Q: The target is a type II toxin-antitoxin system RelE/ParE family toxin from Chitinophagaceae, possibly one domain of it: MASKPKEIIVSPLAAKDLDELYHYLQSEFEQIAVEKFNKKWISFLAVIATHPRLFPILNKQKNLRKYAIHPKTLIVYKPSVRAIEIVTVFNNRQNPKNLKLLISRKK

The starting nanobody, numbered sequentially along its chain, is: QVQLQESGGGLVQAGGSLRLSCAASGSITSDDIAGWYRQAPGKQREFVAISYKDIRVYAGSVKGRFTISRDNAKNTVYLQMNSLEPEDTAVYYCNVNKNGRSYWGQGTQVTVSA

This is the structural model for those sequences.
Amino acid sequence: MASKPKEIIVSPLAAKDLDELYHYLQSEFEQIAVEKFNKKWISFLAVIATHPRLFPILNKQKNLRKYAIHPKTLIVYKPSVRAIEIVTVFNNRQNPKNLKLLISRKK
Amino acid sequence: QVQLQESGGGLVQAGGSLRLSCAASGSITSDDIAGWYRQAPGKQREFVAISYKDIRVYAGSVKGRFTISRDNAKNTVYLQMNSLEPEDTAVYYCNVNKNGRSYWGQGTQVTVSA
């Protein structure tokens, strides 16, 4: 029997983070910067949908992985059996304590 | 140029279902990004679902209740909405991105009464 493809779920936190990032890009840059980010975003989703464990572990116990979509922007995601959850999108303007909490289980 | 026309909206009681359709005037291929967005009165437009190749992406608020699908032979994108809640009340917009260009429909109203 054919296996179901993994769905990608954008958490409420990640959805807010992305909305803020798109608003920032629209207000500070030209439309082409928004389009370039959107292409990178979709390409990233395509990669993890087929290779959910490709990118580095952020926190092993929480099953969190990370991807730097831009030098100042980090995507945190969690693969599971049926789905991949986009947990948060960190950027330079966000509180670094949230990232530190996500990695606190590493010594 | 691609023109998009949404249909299937309406009034439904909480717990009900609706199926939205978005007919495109041109071809939709698997390389196109198709999606649904919604905007409630006084709020910003928000993401609901995207379909790209075999990938389906959902907002967490609709997880397990909404399903995006497409029939490329009919140049149509669908949104099956189950277990509707009053918070789902909004104008729903179809979006197709072809080669970096976004095309939007005019929207279809969905109203979910308690």
């Amino acid at each position: 029997m054919a296996s179901k493809p993994k769905e990608i779920i954008v958490s409420p936190l990640a959805a807010k983070d992305l909305d803020e990032l798109y608003h920032y890009l629209q207000s500070e840059f030209e439309q082409i910067a928004v389009e370039k980010f959107n292409k990178k975003w979709i390409s990233f989703l395509a990669v993890i949908a087929t290779h959910p464990r490709l990118f580095p572990i952020l926190n092993k116990q929480k099953n969190l992985r990370k991807y730097a979509i831009h030098p100042k922007t980090l995507i945190v995601y969690k693969p599971s059996v049926r789905a991949i959850e986009i947990v948060t999108v960190f950027n330079n303007r966000q509180n670094p304590k949230n990232l530190k909490l996500l990695i606190s289980r590493k010594k | 140029q691609v023109q998009l026309q949404e249909s299937g909206g309406g009034l439904v009681q909480a717990g009900g279902s609706l199926r939205l359709s978005c007919a495109a005037s041109g071809s939709i291929t698997s390389d196109d990004i198709a999606g649904w967005y919604r905007q409630a009165p006084g709020k910003q437009r928000e993401f609901v679902a995207i379909s790209y190749k075999d990938i389906r992406v959902y907002a967490g608020s609709v997880k397990g209740r909404f399903t995006i699908s497409r029939d490329n032979a009919k140049n149509t994108v669908y949104l099956q909405m189950n277990s509707l809640e009053p918070e789902d009340t909004a104008v729903y917009y179809c979006n197709v991105n072809k080669n970096g260009r976004s095309y939007w429909g005019q929207g279809t109203q969905v109203t979910v009464s308690a």

A: All structures and outcomes here are computed predictions, not assay measurements.

Q: Does p.Arg56His/p.Val57Phe sacrifice binding strength?

A: Yes, predicted strength falls sharply. In the binder's CDR2, Arg56 makes a backbone hydrogen bond with Ile8 on a target strand, and Val57 rests against that same residue. The mutant has no reliable placement. The rings may crowd this pairing, but neither can be blamed individually.

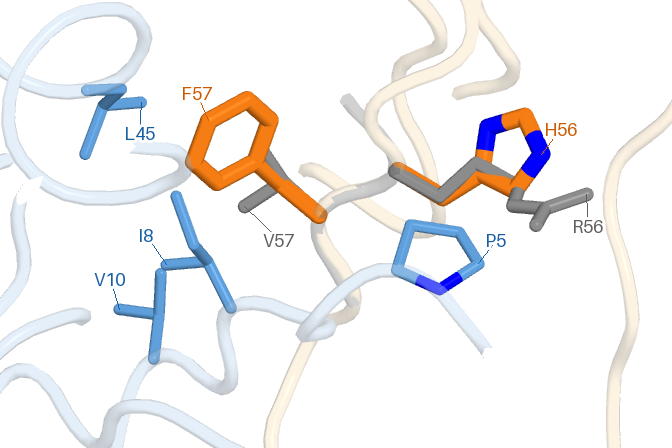
Mutations p.Arg56His/p.Val57Phe on the earlier pose near target Pro5, Ile8, Val10 and Leu45, with old side chains gray, new ones orange and target residues blue. Throughout, dashed lines are the polar contacts of just the one model drawn; a bond that most other predictions lack is treated as absent in the text.

Q: What would you expect p.Asn97Leu to do to binding?

A: Probably weaken it greatly. Asn97, in CDR3, has no lasting target contact, yet with leucine the binding position becomes uncertain. The contacts do not explain why.

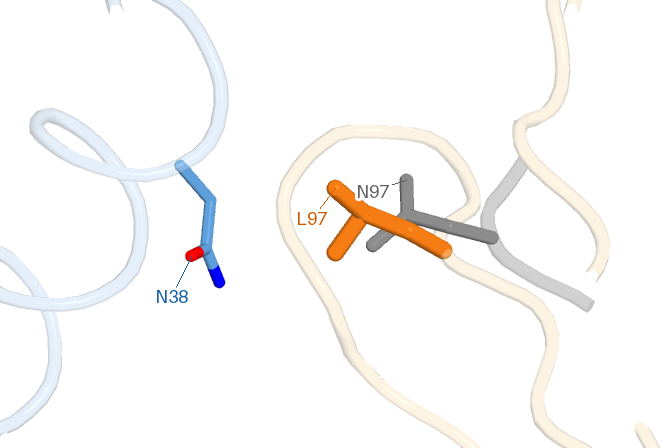
Mutation p.Asn97Leu near target Asn38.

Q: Does p.Ile55His/p.Asn97Ser make a better or a worse binder?

A: A much worse one, by prediction, with no dependable docking. Binder Ile55 lies against target Ala46 and Ala49, a nonpolar patch that may suit histidine poorly, though Ser97 could also contribute.

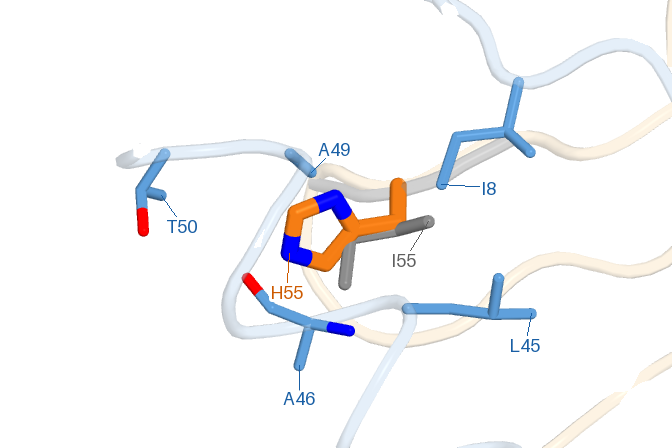
Mutation p.Ile55His on the earlier pose near target Leu45, Ala46 and Ala49.

Q: What does p.Tyr52Val/p.Asp54Glu do to affinity?

A: It raises predicted affinity, and this becomes the working design. In CDR2, Val52 keeps tyrosine's contact with Ile42 on a target helix, while Glu54 settles against target Pro5, which aspartate only grazes. Compact hydrophobic packing or longer reach could be responsible.

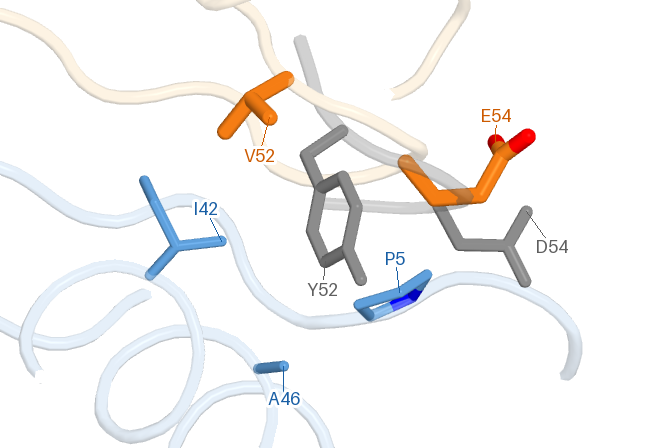
Mutations p.Tyr52Val/p.Asp54Glu near target Pro5, Ile42 and Ala46.

Q: Does p.Glu54Asp/p.Arg56Leu cost binding strength?

A: No, predicted strength improves, and both mutations are kept. The restored Asp54 now also leans on target Pro5, so that contact does not require glutamate. Leu56 retains the backbone bond to target Ile8. The contacts are unchanged and leave the gain unexplained.

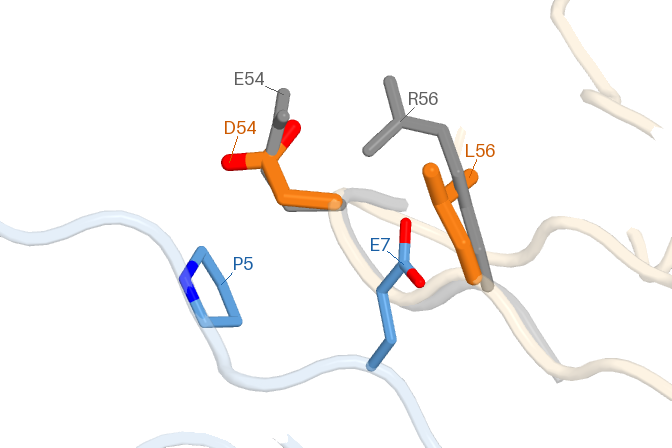
Mutations p.Glu54Asp/p.Arg56Leu near target Pro5 and Glu7.

Q: What should p.Gly100Leu do to binding?

A: Probably weaken it. Gly100, in CDR3, hydrogen-bonds through its backbone to target Gln31. Leucine instead presses against target Glu35, seemingly a poor trade that puts a greasy group beside a charged one.

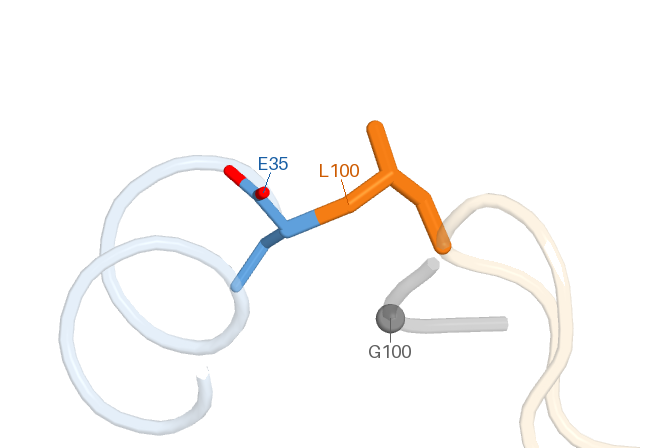
Mutation p.Gly100Leu near target Glu35, with the old binder laid onto the new pose.

Q: Is the binder better or worse with p.Lys53Val/p.Leu56Ile?

A: Far worse in the prediction, which finds no convincing placement. Binder Lys53 only brushes target Ile42, and Leu56 pairs with target Ile8. Both replacements branch close to the backbone and might distort CDR2, but their effects are inseparable.

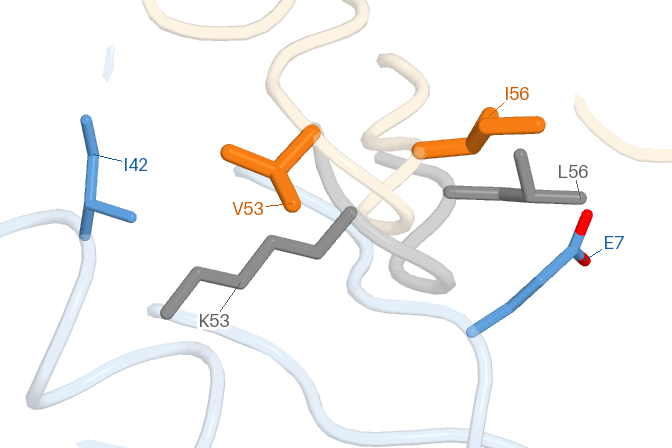
Mutations p.Lys53Val/p.Leu56Ile near target Glu7 and Ile42.

Q: How does p.Asn97Ala affect affinity?

A: It reduces predicted affinity. In the working design Asn97 skims target Asn38, while alanine makes no consistent contact. Losing that faint polar touch may matter.

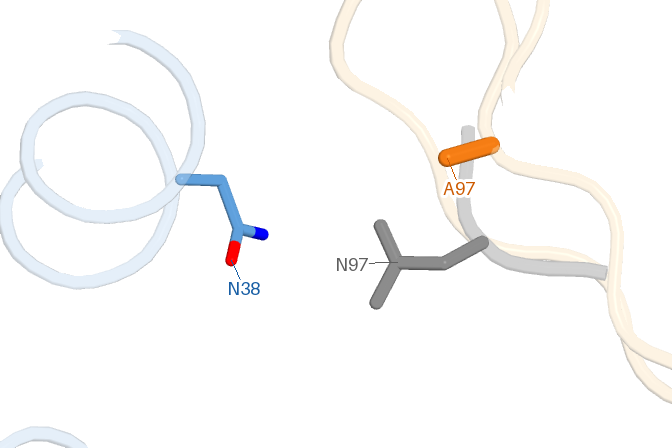
Mutation p.Asn97Ala near target Asn38.

Q: Does p.Asn97Lys sacrifice strength?

A: No, predicted binding strengthens, and lysine joins the working design. Where asparagine just skims target Asn38, lysine reaches target Tyr22. Elsewhere, binder Lys53 settles onto target Ile42, the Asn99 backbone bonds to target Gln31, and binder Arg101 lies against that glutamine. A long, flexible side chain with a charged tip appears to help seat CDR3 along the helices.

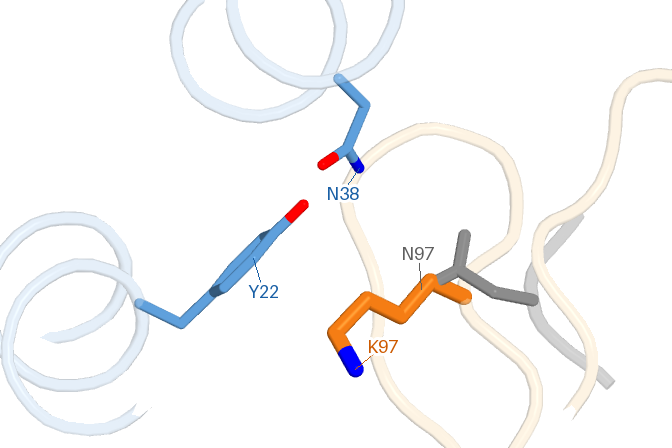
Mutation p.Asn97Lys near target Tyr22 and Asn38.

Q: What would you expect from p.Gly100Leu in this new background?

A: Probably weaker binding. Glycine sits lightly against target Gln31, Val34, Glu35 and Asn38, whereas leucine presses on target Ile32 and Glu35. Binder Tyr58 gains contact with target Ile9, but Lys53, Lys97 and Asn99 lose their new interactions. The added bulk seems to displace the loop.

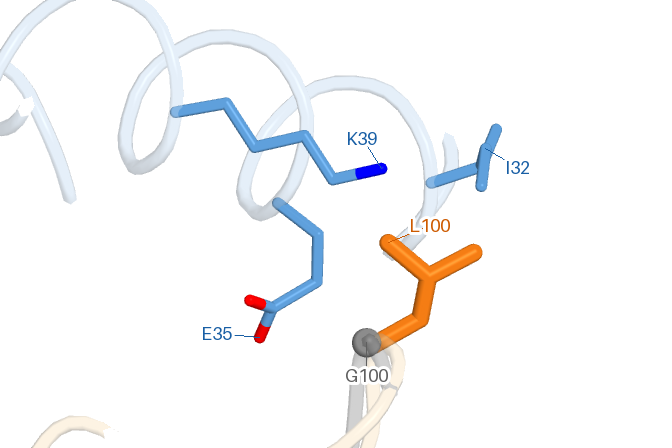
Mutation p.Gly100Leu near target Ile32, Glu35 and Lys39, with the old binder laid onto the new pose.

Q: Does p.Lys97Phe/p.Ser102Leu give a better or a worse binder?

A: A far worse one, as modelled. Phe97 lies against target Glu35 and Asn38 instead of Tyr22, and position 102 shifts its faint touch from target Gln26 to Gln31. Binder Asn99 loses its bond to Gln31. These polar surroundings may suit hydrophobic replacements badly, though either mutation could dominate.

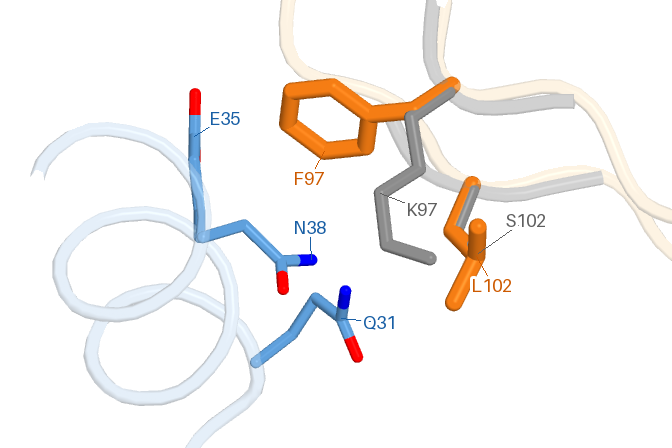
Mutations p.Lys97Phe/p.Ser102Leu near target Gln31, Glu35 and Asn38, with the old binder laid onto the new pose.

Q: What does p.Lys97Arg do to affinity?

A: It lowers computed affinity. Arginine still meets target Tyr22, but binder Asn99 and Arg101 let go of target Gln31. Positive charge is apparently not enough, and the broader tip may shift the loop.

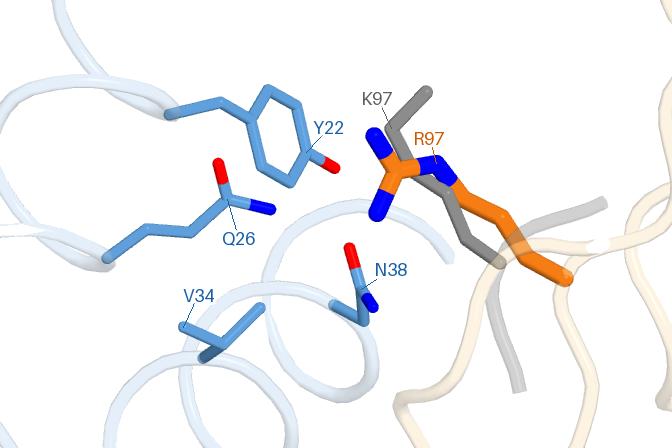
Mutation p.Lys97Arg near target Tyr22, Gln26, Val34 and Asn38.

Q: Is strength lost with p.Leu56Met/p.Arg101Asn?

A: No, predicted strength is about the same, and the working design stays as it is. Met56 preserves the backbone bond to target Ile8. Asn101 rests on target Gln31 as arginine does and adds a hydrogen bond, without a net benefit for the pair.

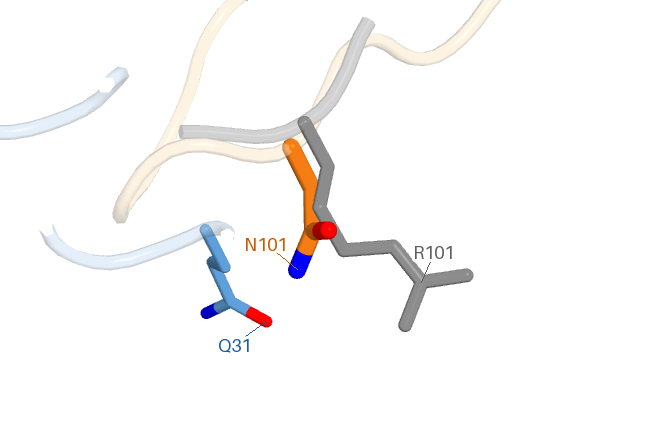
Mutation p.Arg101Asn near target Gln31.

Q: What would p.Ile33Val/p.Arg101Lys do to binding?

A: Probably weaken it. Ile33, in CDR1, spans target Asn38 and Ile42, but valine keeps only Ile42. Lys101 hardly reaches target Gln31, and binder Lys97 leaves target Tyr22. Thinner packing at either mutated site could account for the decline.

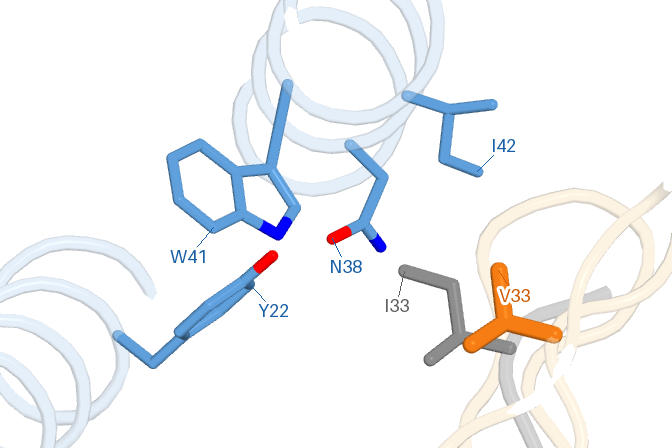
Mutation p.Ile33Val near target Tyr22, Asn38, Trp41 and Ile42.

Q: Is the binder better or worse for p.Gly100Tyr?

A: Much worse, by prediction. Replacing glycine's light touches, tyrosine lies against target Gln31 and Glu35 and hydrogen-bonds to the latter. However, binder Lys97 comes off target Tyr22, and Arg101 off Gln31. The ring seems to win local contacts at its neighbours' expense.

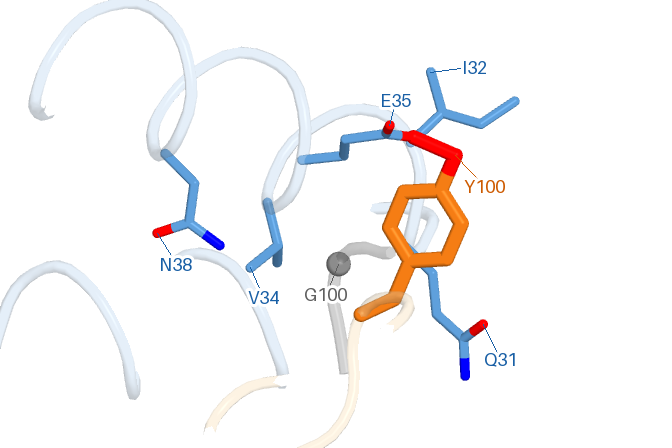
Mutation p.Gly100Tyr near target Gln31, Val34, Glu35 and Asn38.

Q: How does p.Asn99Asp/p.Gly100Gln affect affinity?

A: It cuts predicted affinity sharply. Asp99 lacks asparagine's backbone bond to target Gln31. Gln100 bonds to target Glu35 and binder Tyr58 gains target Ile9, but Lys53, Lys97 and Arg101 all lose their packing. This resembles the other substitutions at 100, although the new negative charge may contribute.

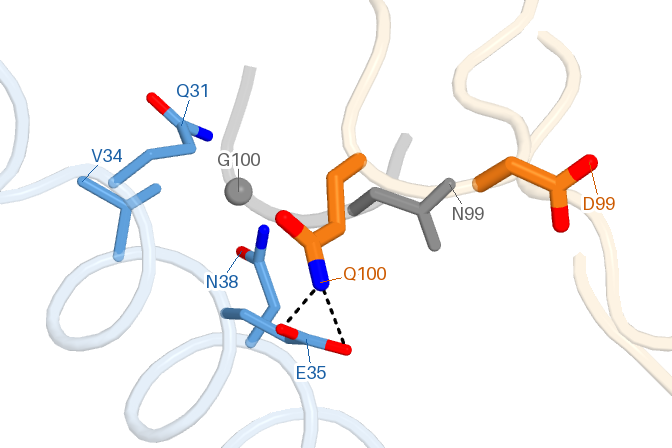
Mutations p.Asn99Asp/p.Gly100Gln near target Gln31, Val34, Glu35 and Asn38.

Q: Does p.Asp32Asn sacrifice strength?

A: No, predicted strength improves, and the mutation is kept. Neither side chain at this CDR1 position touches the target consistently, so contacts offer no explanation. Removing a negative charge might act indirectly.

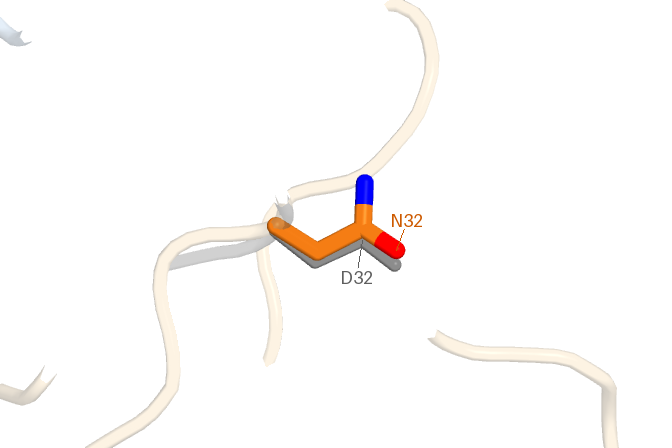
Mutation p.Asp32Asn, with no target residue close enough to be drawn.

Q: What would you expect p.Gly100Glu to do?

A: Probably weaken binding greatly. Gly100 now bonds through its backbone to target Glu35. Glutamate bonds to target Gln31 instead and brings its charge near Glu35, where repulsion likely compounds the crowding. Binder Asp54 loses target Pro5, Lys97 loses Tyr22, and Arg101 loses its hydrogen bond to Gln31.

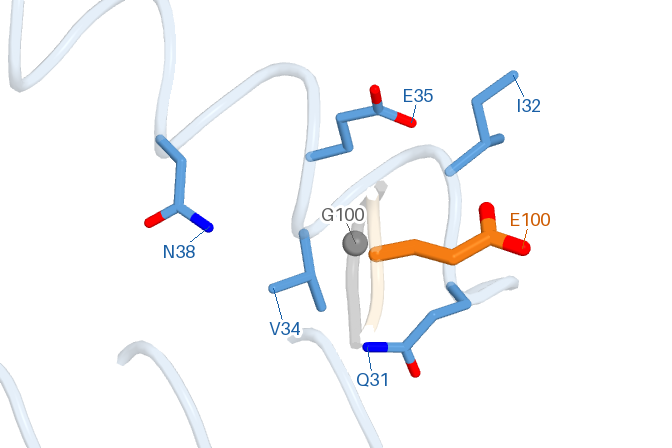
Mutation p.Gly100Glu near target Gln31, Val34, Glu35 and Asn38.

Q: Which design comes out best overall?

A: The one carrying p.Asp32Asn/p.Tyr52Val/p.Arg56Leu/p.Asn97Lys, with a confidently modelled interface and far better predicted binding than the start: QVQLQESGGGLVQAGGSLRLSCAASGSITSDNIAGWYRQAPGKQREFVAISVKDILVYAGSVKGRFTISRDNAKNTVYLQMNSLEPEDTAVYYCNVKKNGRSYWGQGTQVTVSA

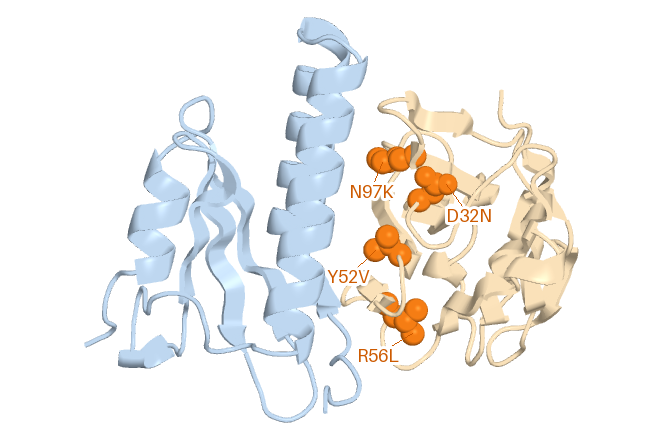
The final complex, with the target pale blue, the binder pale orange and side chains that differ from the start as orange spheres.

Q: What does this target want from a binder?

A: The predictions favor backbone pairing of binder Leu56 and Tyr58 with the target strand at Ile8 and Val10. Binder Val57 and framework Phe47 cover those hydrophobic residues, and framework Lys63 forms a salt bridge with target Glu7. Methionine also seems tolerated at 56.

On the helices, they favor aliphatic packing: binder Ile33, Val52 and the stem of Lys53 against target Ile42, and Ile55 against target Leu45 and Ala46. Neutral asparagine is preferred to aspartate at binder position 32.

In CDR3, they favor Lys97 reaching target Tyr22, glycine at 100 beside target Glu35, and a polar partner for target Gln31 at 101, such as arginine or possibly asparagine.

They disfavor the paired ring substitutions at 56 and 57, the paired valine and isoleucine at 53 and 56, hydrophobic residues or arginine at 97, and every side chain tried at 100, where new contacts repeatedly come at the cost of existing ones.